Antibody substitutions at the surface of Ribonuclease M5

The target is the 5S rRNA maturation endonuclease (Ribonuclease M5) from Aquificota: MELSSLKEWLQKLKESSQKEGVYTLVEGKRDLNKLKELGVKNIYPIKGKRFYDILEDLENAHLVIILTDLDKQGEKMYKKLSFILEREGVPVEGRFREKLKEIGIKHIEDIPVRSEDVSKENNTLS

The starting binder is an antibody Fv: VH: QVQLVQSGGGVVQPGRSLKLSCLASGYDFGLFWMNWVKQRPGRGLEWIGRINPNNGITHYNQDFKDRFTISRDKSKNTLYLQMNSLRPEDTAVYYCARENFRELEDWGQGTLVTVSS VL: DIQMTQSPSTLSASVGDRVTITCKASENDVEEVSWYQQKPGKAPKLLIYGADDLHTGVPSRFSGSGSGTDFTLTISSLQPDDFATYYCGQKHSGRWTFGQGTKVEVK

Here is the predicted structure of the unmutated complex.
């Protein structure tokens, strides 16, 4: 697992998340709080919601990024949500999730970087 | 910055019609359901209905469905409430509100409608 | 149809008091409640969403909690600016319902 690779992942996720109509779906409050701490915007927690309600909330979205946990249950959820959203014409971006698989992170709340670390790295590149 | 600027209120006689407007700016109008909320003097909030500005689909409180119609003009970023067959109990302040998933995040300033003989 | 029952209807309090307002849903279905503050002649203002998340710019003395059917808005130390009417609200199956309101007034 590359720490700088995870920092690049976060930088790109933050940039995407600031665009209007781009939403990042997570399983629960802990995941939401983790990504919020990292500076990600427009986060949608799915726990406790029916799939119909999620579709209704997101039907006008321009793009959806799905970061359910990378265990068996989270992968099943990812595939189901992707299928339903794309059938309704809502594009799903899978590359952020795929990168986490490559890095070996299983749970969103356990991502081992901080927004401060990314900000410091960006500032030194000036 | 999100702004919802309302207009179209006034004093009308029972049985007449009135159309309220809500001009939206500062965001992509098509991304968010838009709501109308009624508040009679000294009373609580009563939801009227909402519209998806992108496709025009509406949902209504059944108490209003017969007489009130929600519409929009996407090219003008404007939400409308058509109120027909007005009654004295329709005397209220009417708010438009922008829905972000499970909250009404932004509200217009309100429009007073007075229905009196 | 979800009913939201808010209590108390009126609450007399002094600056510095801890204020607690409750909101009870008629069904244990979807439990994301939002809280709104309204002052006379003004539109409602979002305070809390997702039952416990502060909206941008809301002072940290406000907090929300609850799940299932029971939800609470707490003001840890009441300030003069906090005398207002408070509403809970929720959306279910595309339809909004609000509590009846709680007026917080000077003791």
């Amino acid at each position: 697992m590359e720490l700088s690779s995870l920092k690049e992942w976060l930088q790109k996720l933050k940039e995407s998340s600031q665009k209007e109509g781009v939403y990042t779906l997570v399983e629960g409050k802990r995941d939401l709080n983790k990504l919020k701490e990292l500076g990600v915007k427009n986060i949608y927690p799915i726990k406790g919601k029916r799939f119909y309600d999620i579709l209704e909330d997101l039907e006008n979205a321009h793009l959806v990024i799905i970061l359910t946990d990378l265990d068996k249950q989270g992968e099943k959820m990812y595939k189901k949500l992707s299928f339903i959203l794309e059938r309704e014409g809502v594009p799903v971006e899978g590359r952020f999730r795929e990168k986490l698989k490559e890095i070996g992170i299983k749970h969103i709340e356990d991502i081992p970087v901080r927004s401060e670390d990314v900000s410091k790295e960006n500032n030194t590149l000036s | 910055q999100v702004q919802l600027v309302q207009s179209g209120g006034g004093v009308v006689q029972p049985g007449r019609s009135l159309k309220l407007s809500c001009l939206a700016s500062g965001y992509d109008f098509g991304l968010f359901w838009m709501n109308w909320v009624k508040q009679r003097p000294g009373r609580g909030l009563e939801w009227i209905g909402r519209i998806n500005p992108n496709n025009g689909i509406t949902h209504y409180n059944q108490d209003f469905k017969d007489r009130f119609t929600i519409s929009r003009d996407k090219s003008k970023n404007t939400l409308y409430l058509q109120m027909n067959s007005l009654r004295p109990e329709d005397t209220a302040v009417y708010y438009c509100a922008r829905e972000n998933f499970r909250e009404l995040e932004d509200w217009g300033q309100g429009t007073l409608v007075t229905v009196s003989s | 149809d979800i009913q939201m029952t808010q209590s108390p209807s009126t609450l007399s309090a002094s600056v510095g008091d801890r204020v607690t307002i409750t909101c009870k849903a008629s069904e244990n279905d979807v439990e994301e409640v939002s809280w709104y503050q309204q002052k006379p002649g003004k539109a409602p203002k979002l305070l809390i969403y997702g039952a416990d998340d502060l909206h941008t710019g809301v002072p940290s003395r406000f907090s929300g909690s609850g799940s299932g059917t029971d939800f609470t808005l707490t003001i840890s130390s009441l300030q003069p600016d906090d005398f207002a009417t408070y509403y809970c609200g929720q959306k279910h199956s595309g339809r909004w319902t609000f509590g009846q309101g709680t007026k917080v007034e000077v003791k």

The site includes acidic Glu20, Glu56, Asp57 and Glu59, basic Lys29, Lys36, Lys49 and Arg50, and aromatic Tyr23 and Tyr44. Binder residues are labelled heavy or light, and all others belong to the target. Numbering is sequential along each chain, not by an antibody scheme. All structures and binding effects here come from computation, not measurement.

Trial 1. True or false: heavy Phe101Leu with light Ser93Asp weakens the starting design's predicted binding.

Prediction: False, it becomes stronger. In CDR-L3, light Asp93 turns a glancing contact with target Arg50 into a salt bridge, despite lying near target Asp53. In CDR-H3, heavy Leu101 still packs against Tyr23 and Tyr44 but leaves Asp57 and Leu58. The new charge pair plausibly helps, though neither substitution is tested alone. This variant becomes the current lead, the basis for further substitutions and comparisons.

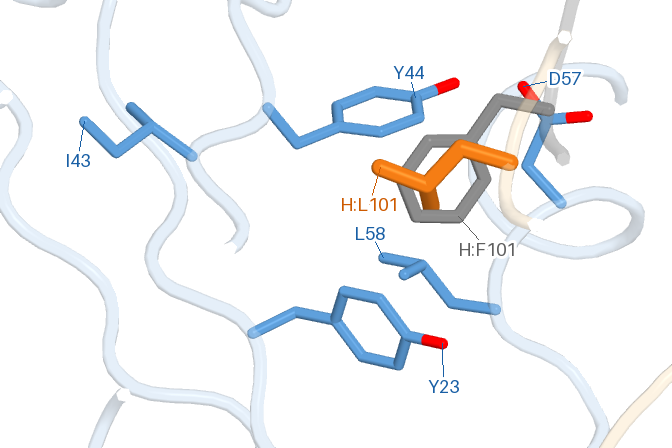
Heavy Phe101Leu, with the old side chain gray, the new one orange, and target residues including Tyr23 and Tyr44 blue. Dashes in these pictures mark polar contacts in a single prediction; the text goes by what most predictions agree on, which may be fewer bonds.

Trial 2. In what direction, if any, would heavy Tyr27Arg/Asp28Gly/Arg50Lys move binding?

Prediction: Sharply downward. Heavy Arg50 in CDR-H2 forms a salt bridge with Glu56 that lysine fails to keep, suggesting that arginine's reach and shape matter beyond its charge. Heavy position 28 also loses its backbone hydrogen bond to Glu20, while heavy 27 remains peripheral.

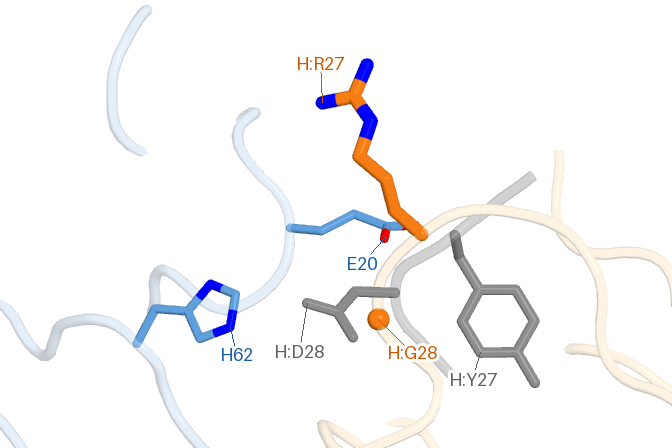
Heavy Tyr27Arg/Asp28Gly with target Glu20 and His62.

Trial 3. For heavy Tyr27Pro/Gly30Phe with light Leu54Gly/Asp93Thr, what is the direction of any change in binding?

Prediction: Downward; binding deteriorates greatly. Neutral light Thr93 cannot sustain the salt bridge to target Arg50, a likely cost. Both heavy positions lose faint contacts, and Lys29 loses bonds to CDR-L2. A new backbone hydrogen bond from light Gly54 to Lys36 apparently cannot compensate.

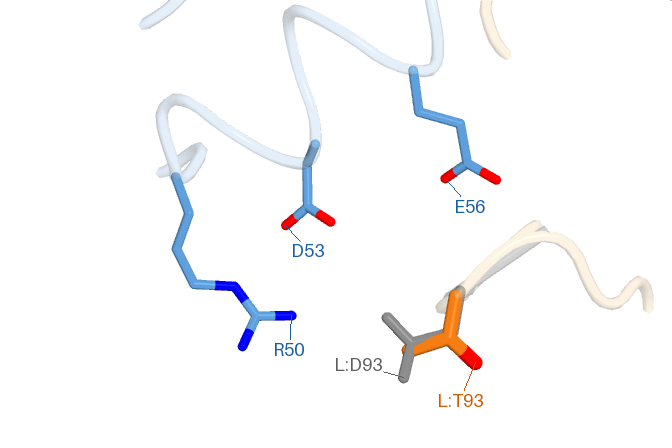
Light Asp93Thr with target Arg50, Asp53 and Glu56.

Trial 4. True or false: heavy Arg102Tyr with light Asp53Lys/Asp93Gly is expected to make a weaker binder.

Prediction: True, much weaker. The replaced residues form salt bridges: heavy Arg102 with Asp57, light Asp53 with Lys29 and Lys36, and light Asp93 with target Arg50. All disappear. Heavy Tyr102 hydrogen-bonds to Tyr44 and Asp57, and light Lys53 to Asn33, but a lysine beside the target's own lysines is probably a poor match.

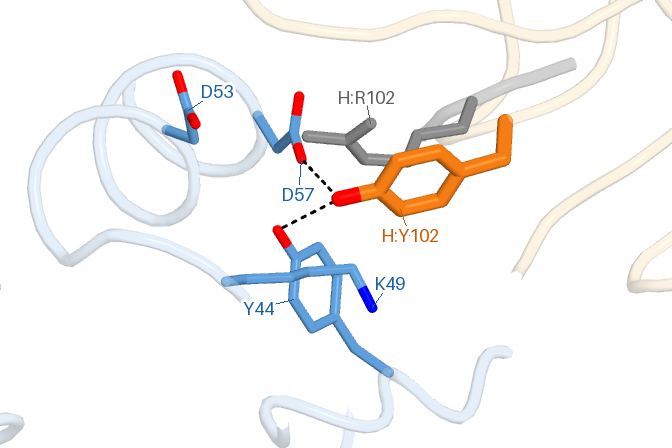
Heavy Arg102Tyr with target Tyr44, Lys49 and Asp57.

Trial 5. Which way, if at all, would heavy Gly30Asp/Arg50Phe with light Tyr49Phe/Asp53Gln move binding?

Prediction: Far downward. Heavy Phe50 has no charge to offer Glu56, and light Gln53 exchanges its lysine salt bridges for only marginal contacts. Light Lys91 also loses its bridge to Asp57, and light position 49 no longer grazes Lys36. The lost charge pairs likely outweigh heavy Asp30's backbone hydrogen bond to Asn60.

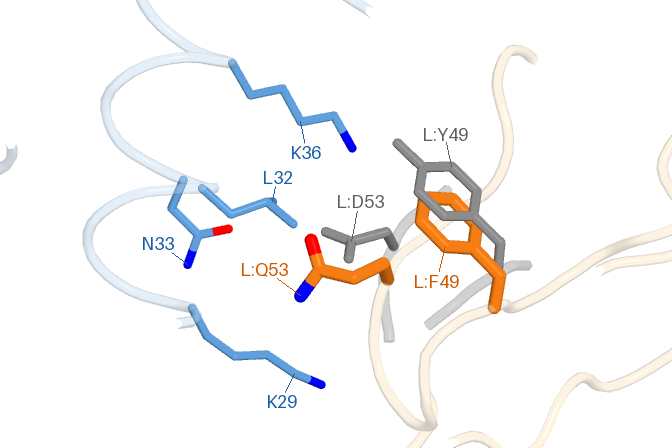
Light Tyr49Phe/Asp53Gln with target Lys29, Leu32, Asn33 and Lys36.

Trial 6. For heavy Tyr27Lys/Arg50Gln/Asn52Ser with light Asp52Glu, what is the direction of any change in binding?

Prediction: Downward, by a wide margin. In the current lead, heavy Arg50 pairs with Glu56, heavy Asn52 hydrogen-bonds to Asn60, and light Asp52 pairs with Lys29. The variant cannot be placed reliably on the target, so disruption of these contacts is only a possible explanation.

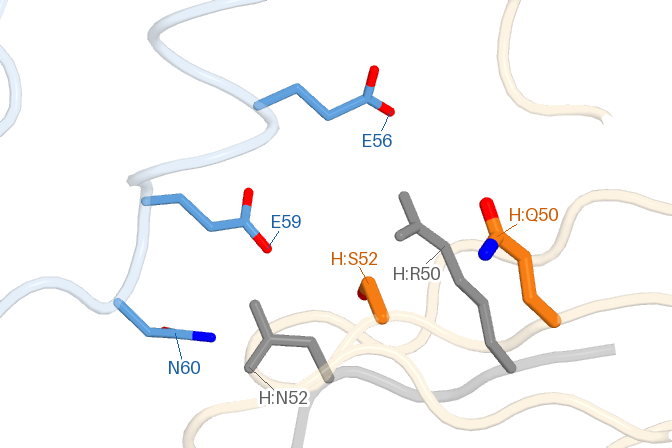
Heavy Arg50Gln/Asn52Ser with target Glu56, Glu59 and Asn60.

Trial 7. True or false: heavy Tyr27Leu/Asn55Val with light Gly50Val weakens modelled binding.

Prediction: True, it becomes weaker. Light Val50 packs against Leu32 but gives up glycine's backbone hydrogen bond to Lys29, and nearby light Asp53 loses its salt bridges. The added bulk may unsettle CDR-L2. The heavy substitutions lie at the fringe of the interface.

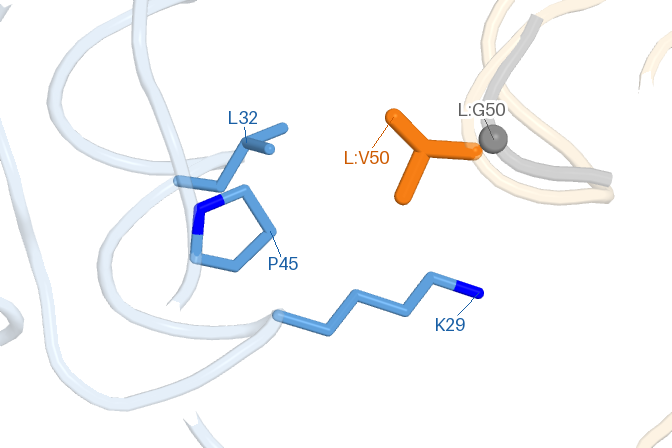
Light Gly50Val with target Lys29, Leu32 and Pro45.

Trial 8. In what direction, if any, would heavy Asp28Thr/Phe32Tyr/Arg102Gly with light Asp53Val move binding?

Prediction: Neither way; it stays about level. The hydroxyl-bearing heavy Thr28 and heavy Tyr32 in CDR-H1 add hydrogen bonds to Glu20. Heavy Gly102 surrenders the Asp57 salt bridge, and light Val53 trades charge pairing for packing against Lys29 and Leu32. Gains and losses seem to cancel, and the current lead is kept.

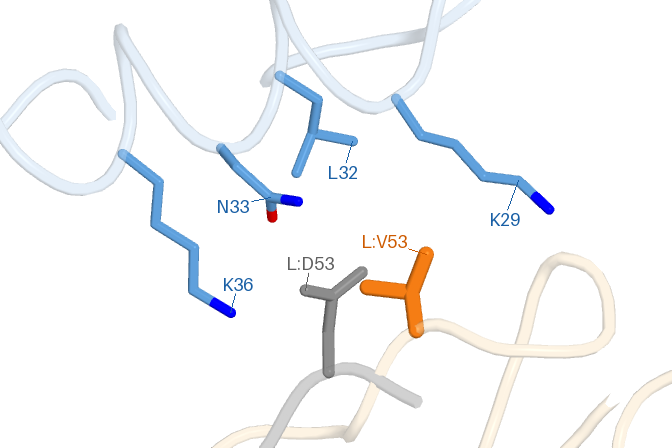
Light Asp53Val with target Lys29, Leu32 and Lys36.

Trial 9. For heavy Arg102Gly with light Asp93Ser, which way does binding change, if at all?

Prediction: Downward; binding deteriorates severely. The salt bridges to Asp57 and target Arg50 vanish, and heavy Trp33 lets go of Glu59. Since heavy Gly102 also appears in the level result of trial 8, suspicion falls on light position 93, although that trial's other substitutions could have masked a cost.

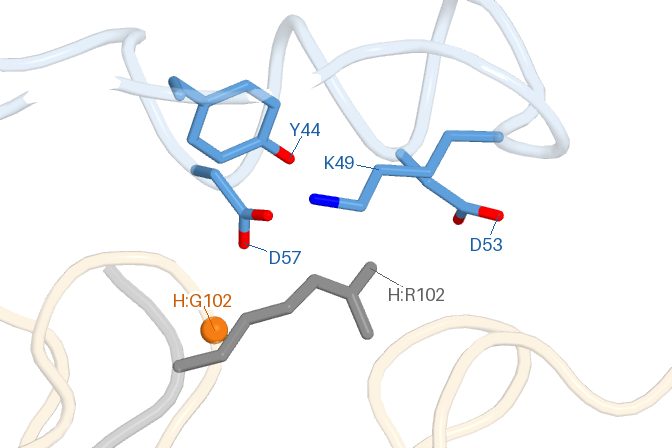
Heavy Arg102Gly with target Lys49, Asp53 and Asp57.

Trial 10. True or false: heavy Phe32Val/Asn54Asp with light Gly50Asp is predicted to make a weaker binder.

Prediction: True, far weaker. Light Asp50 keeps the backbone bond to Lys29 and adds a salt bridge, and heavy Asp54 packs more closely against Asn60. However, heavy Val32 withdraws from Glu20 and Asn60, while heavy Leu31 loses Glu20 and heavy Trp33 loses Glu59. The aromatic ring at heavy 32 may support these neighbours.

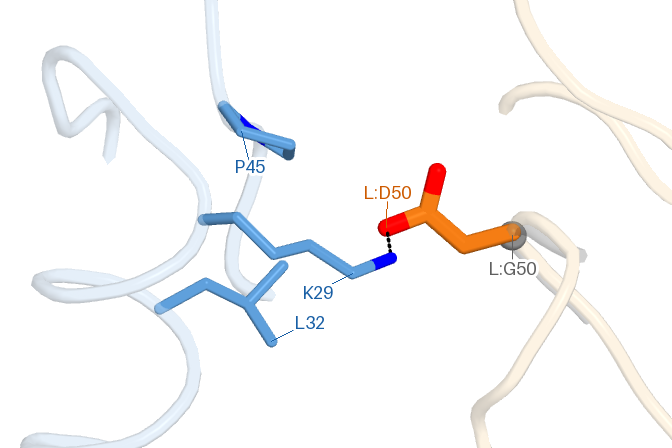
Light Gly50Asp with target Lys29, Leu32 and Pro45.

Trial 11. Which way, if at all, would heavy Phe32Tyr/Arg102Gly with light Val30Asp/Glu32His move binding?

Prediction: Downward. Heavy Tyr32 again hydrogen-bonds to Glu20, and heavy Gly102 again forfeits the Asp57 bridge. In CDR-L1, light His32 abandons glutamate's salt bridge to Lys49, while light Asp30 merely brushes Gly48. Leaving Lys49 without its partner may contribute to the decline.

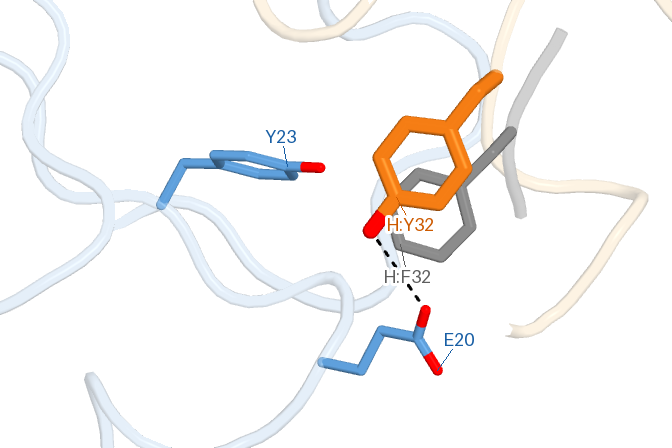
Heavy Phe32Tyr with target Glu20 and Tyr23.

Trial 12. For heavy Tyr27Phe/Leu31Ile/Asn100Asp with light Glu32Thr, what is the direction of any change in binding?

Prediction: Steeply downward. In the current lead, heavy Leu31 rests against Glu20 and His62, heavy Asn100 hydrogen-bonds to Tyr23, and light Glu32 pairs with Lys49. The variant's modelled placement is too uncertain for its contacts to explain the drop.

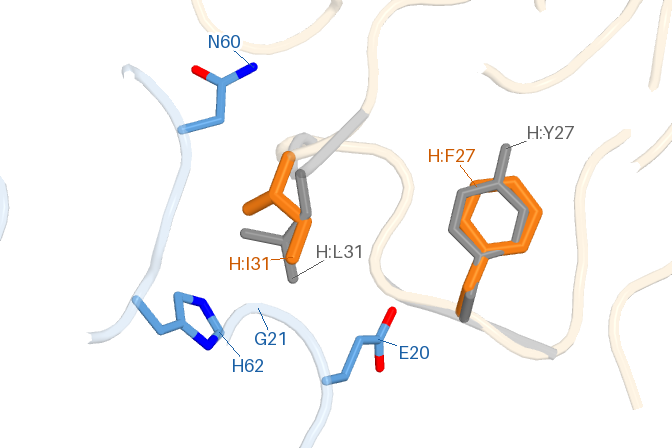
Heavy Tyr27Phe/Leu31Ile, laid onto the earlier design's pose, with target Glu20, Asn60 and His62.

Trial 13. True or false: heavy Leu31Ala/Asn100His/Arg102Val with light Gly94Ser weakens computed binding.

Prediction: True, and greatly. Heavy Ala31 loses leucine's packing against Glu20 and His62, and heavy Val102 loses the Asp57 bridge. Heavy His100 rests against Tyr23 but hydrogen-bonds to Asn42 instead, while light Ser94 gains a hydrogen bond to Glu56. The lost leucine packing is one plausible cause among several.

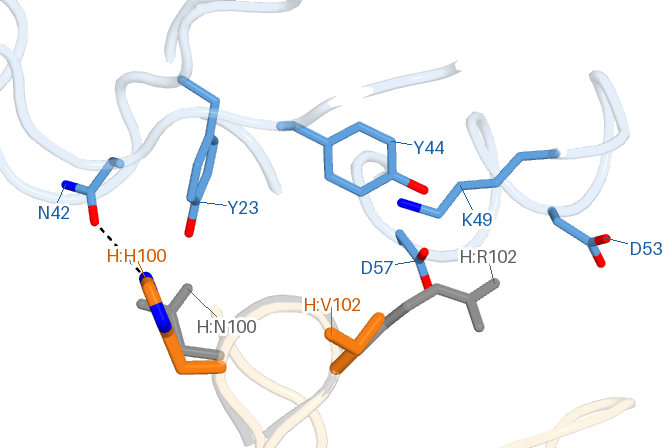
Heavy Asn100His/Arg102Val with target Tyr23, Asn42 and Asp57.

Trial 14. In what direction, if any, would heavy Phe32Tyr with light Asp29Ile/Glu32Asn/Asp53Val move binding?

Prediction: Upward. Heavy Tyr32 hydrogen-bonds to Glu20, which phenylalanine only grazes. Light Asn32 holds Lys49 by a hydrogen bond in place of a salt bridge. Light Val53 replaces its bridges with packing against Lys29, Leu32 and Lys36, whose hydrocarbon portions suit valine, and light Glu31 picks up a bridge to Lys29. Light position 29 stays out of contact. The charges may be dispensable because other contacts replace them. This variant becomes the current lead.

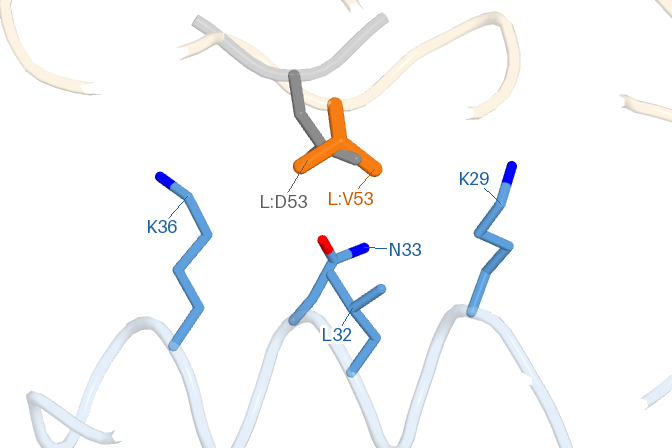
Light Asp53Val with target Lys29, Leu32 and Lys36.

Trial 15. For heavy Leu31Tyr/Leu101Ile with light Glu31Gln, which way does binding change, if at all?

Prediction: Downward; binding deteriorates sharply. Neutral light Gln31 loses the Lys29 salt bridge, and heavy Tyr31 no longer packs against Asn60. Heavy Ile101 retains Tyr23 and Tyr44 and adds Asp57. Elsewhere, heavy Arg50 loses its bridge to Glu56 and light Asn32 its bond to Lys49, so the damage is probably spread over both chains.

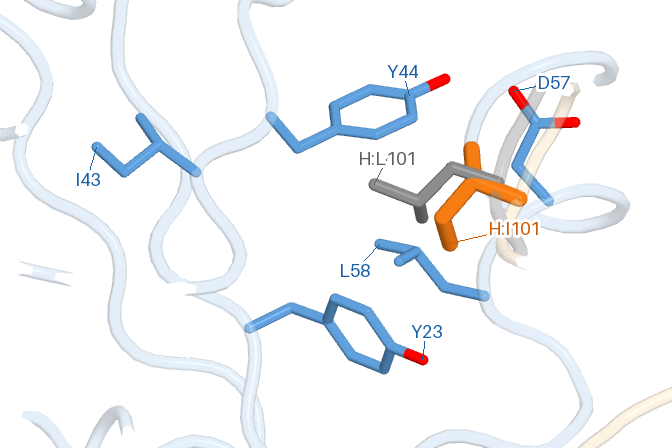
Heavy Leu101Ile with target Tyr23, Tyr44 and Asp57.

Trial 16. True or false: heavy Asp28Thr/Ile57Arg/Arg102Gly is expected to make a weaker binder.

Prediction: False, it becomes stronger. Heavy Arg57 in CDR-H2 forms salt bridges with Glu56 and Glu59, where isoleucine makes no lasting contact. Heavy Thr28 replaces a like-charge encounter with Glu20 by a hydrogen bond. These gains presumably outweigh the bridges to target Asp53 and Asp57 lost with heavy Arg102. All three substitutions are kept.

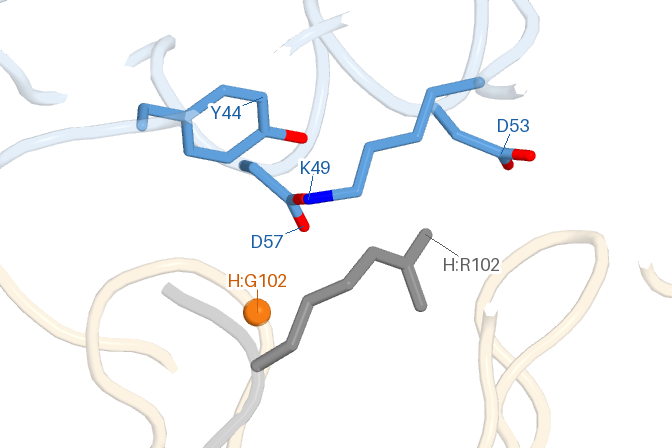
Heavy Arg102Gly with target Lys49, Asp53 and Asp57.

The best design overall combines trials 1, 14 and 16. It has a confidently modelled interface and is predicted to bind far better than the start: VH: QVQLVQSGGGVVQPGRSLKLSCLASGYTFGLYWMNWVKQRPGRGLEWIGRINPNNGRTHYNQDFKDRFTISRDKSKNTLYLQMNSLRPEDTAVYYCARENLGELEDWGQGTLVTVSS VL: DIQMTQSPSTLSASVGDRVTITCKASENIVENVSWYQQKPGKAPKLLIYGADVLHTGVPSRFSGSGSGTDFTLTISSLQPDDFATYYCGQKHDGRWTFGQGTKVEVK

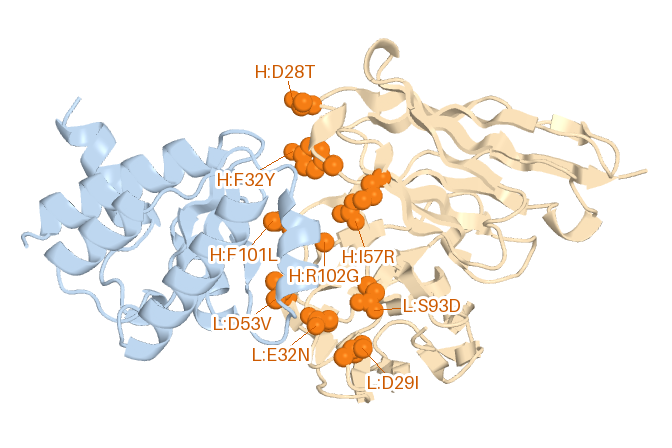
The final complex, with the target pale blue, the binder pale orange, and side chains that differ from the start as orange spheres.

The predictions favor a binder that matches each charged patch, though every trial combines substitutions, so individual preferences remain inferences. Arginines at heavy 50 and 57 suit the Glu56 and Glu59 patch, and light Lys91 suits Asp57. Aspartate at light 93 meets target Arg50, while acids at light 31 and 52 meet Lys29.

Around these pairs, the predictions favor neutral hydrogen-bond donors at heavy 28 and 32 for Glu20, asparagine at heavy 100 for Tyr23, and a residue at light 32 that stays in contact with Lys49. Leucines at heavy 31 and 101 and valine at light 53 supply packing. The results argue against replacing heavy Arg50, heavy Leu31 or light Asp93, removing the ring at heavy 32, or enlarging light Gly50. Giving up a salt bridge, as at heavy 102 or light 53, appears affordable only alongside gains in other contacts.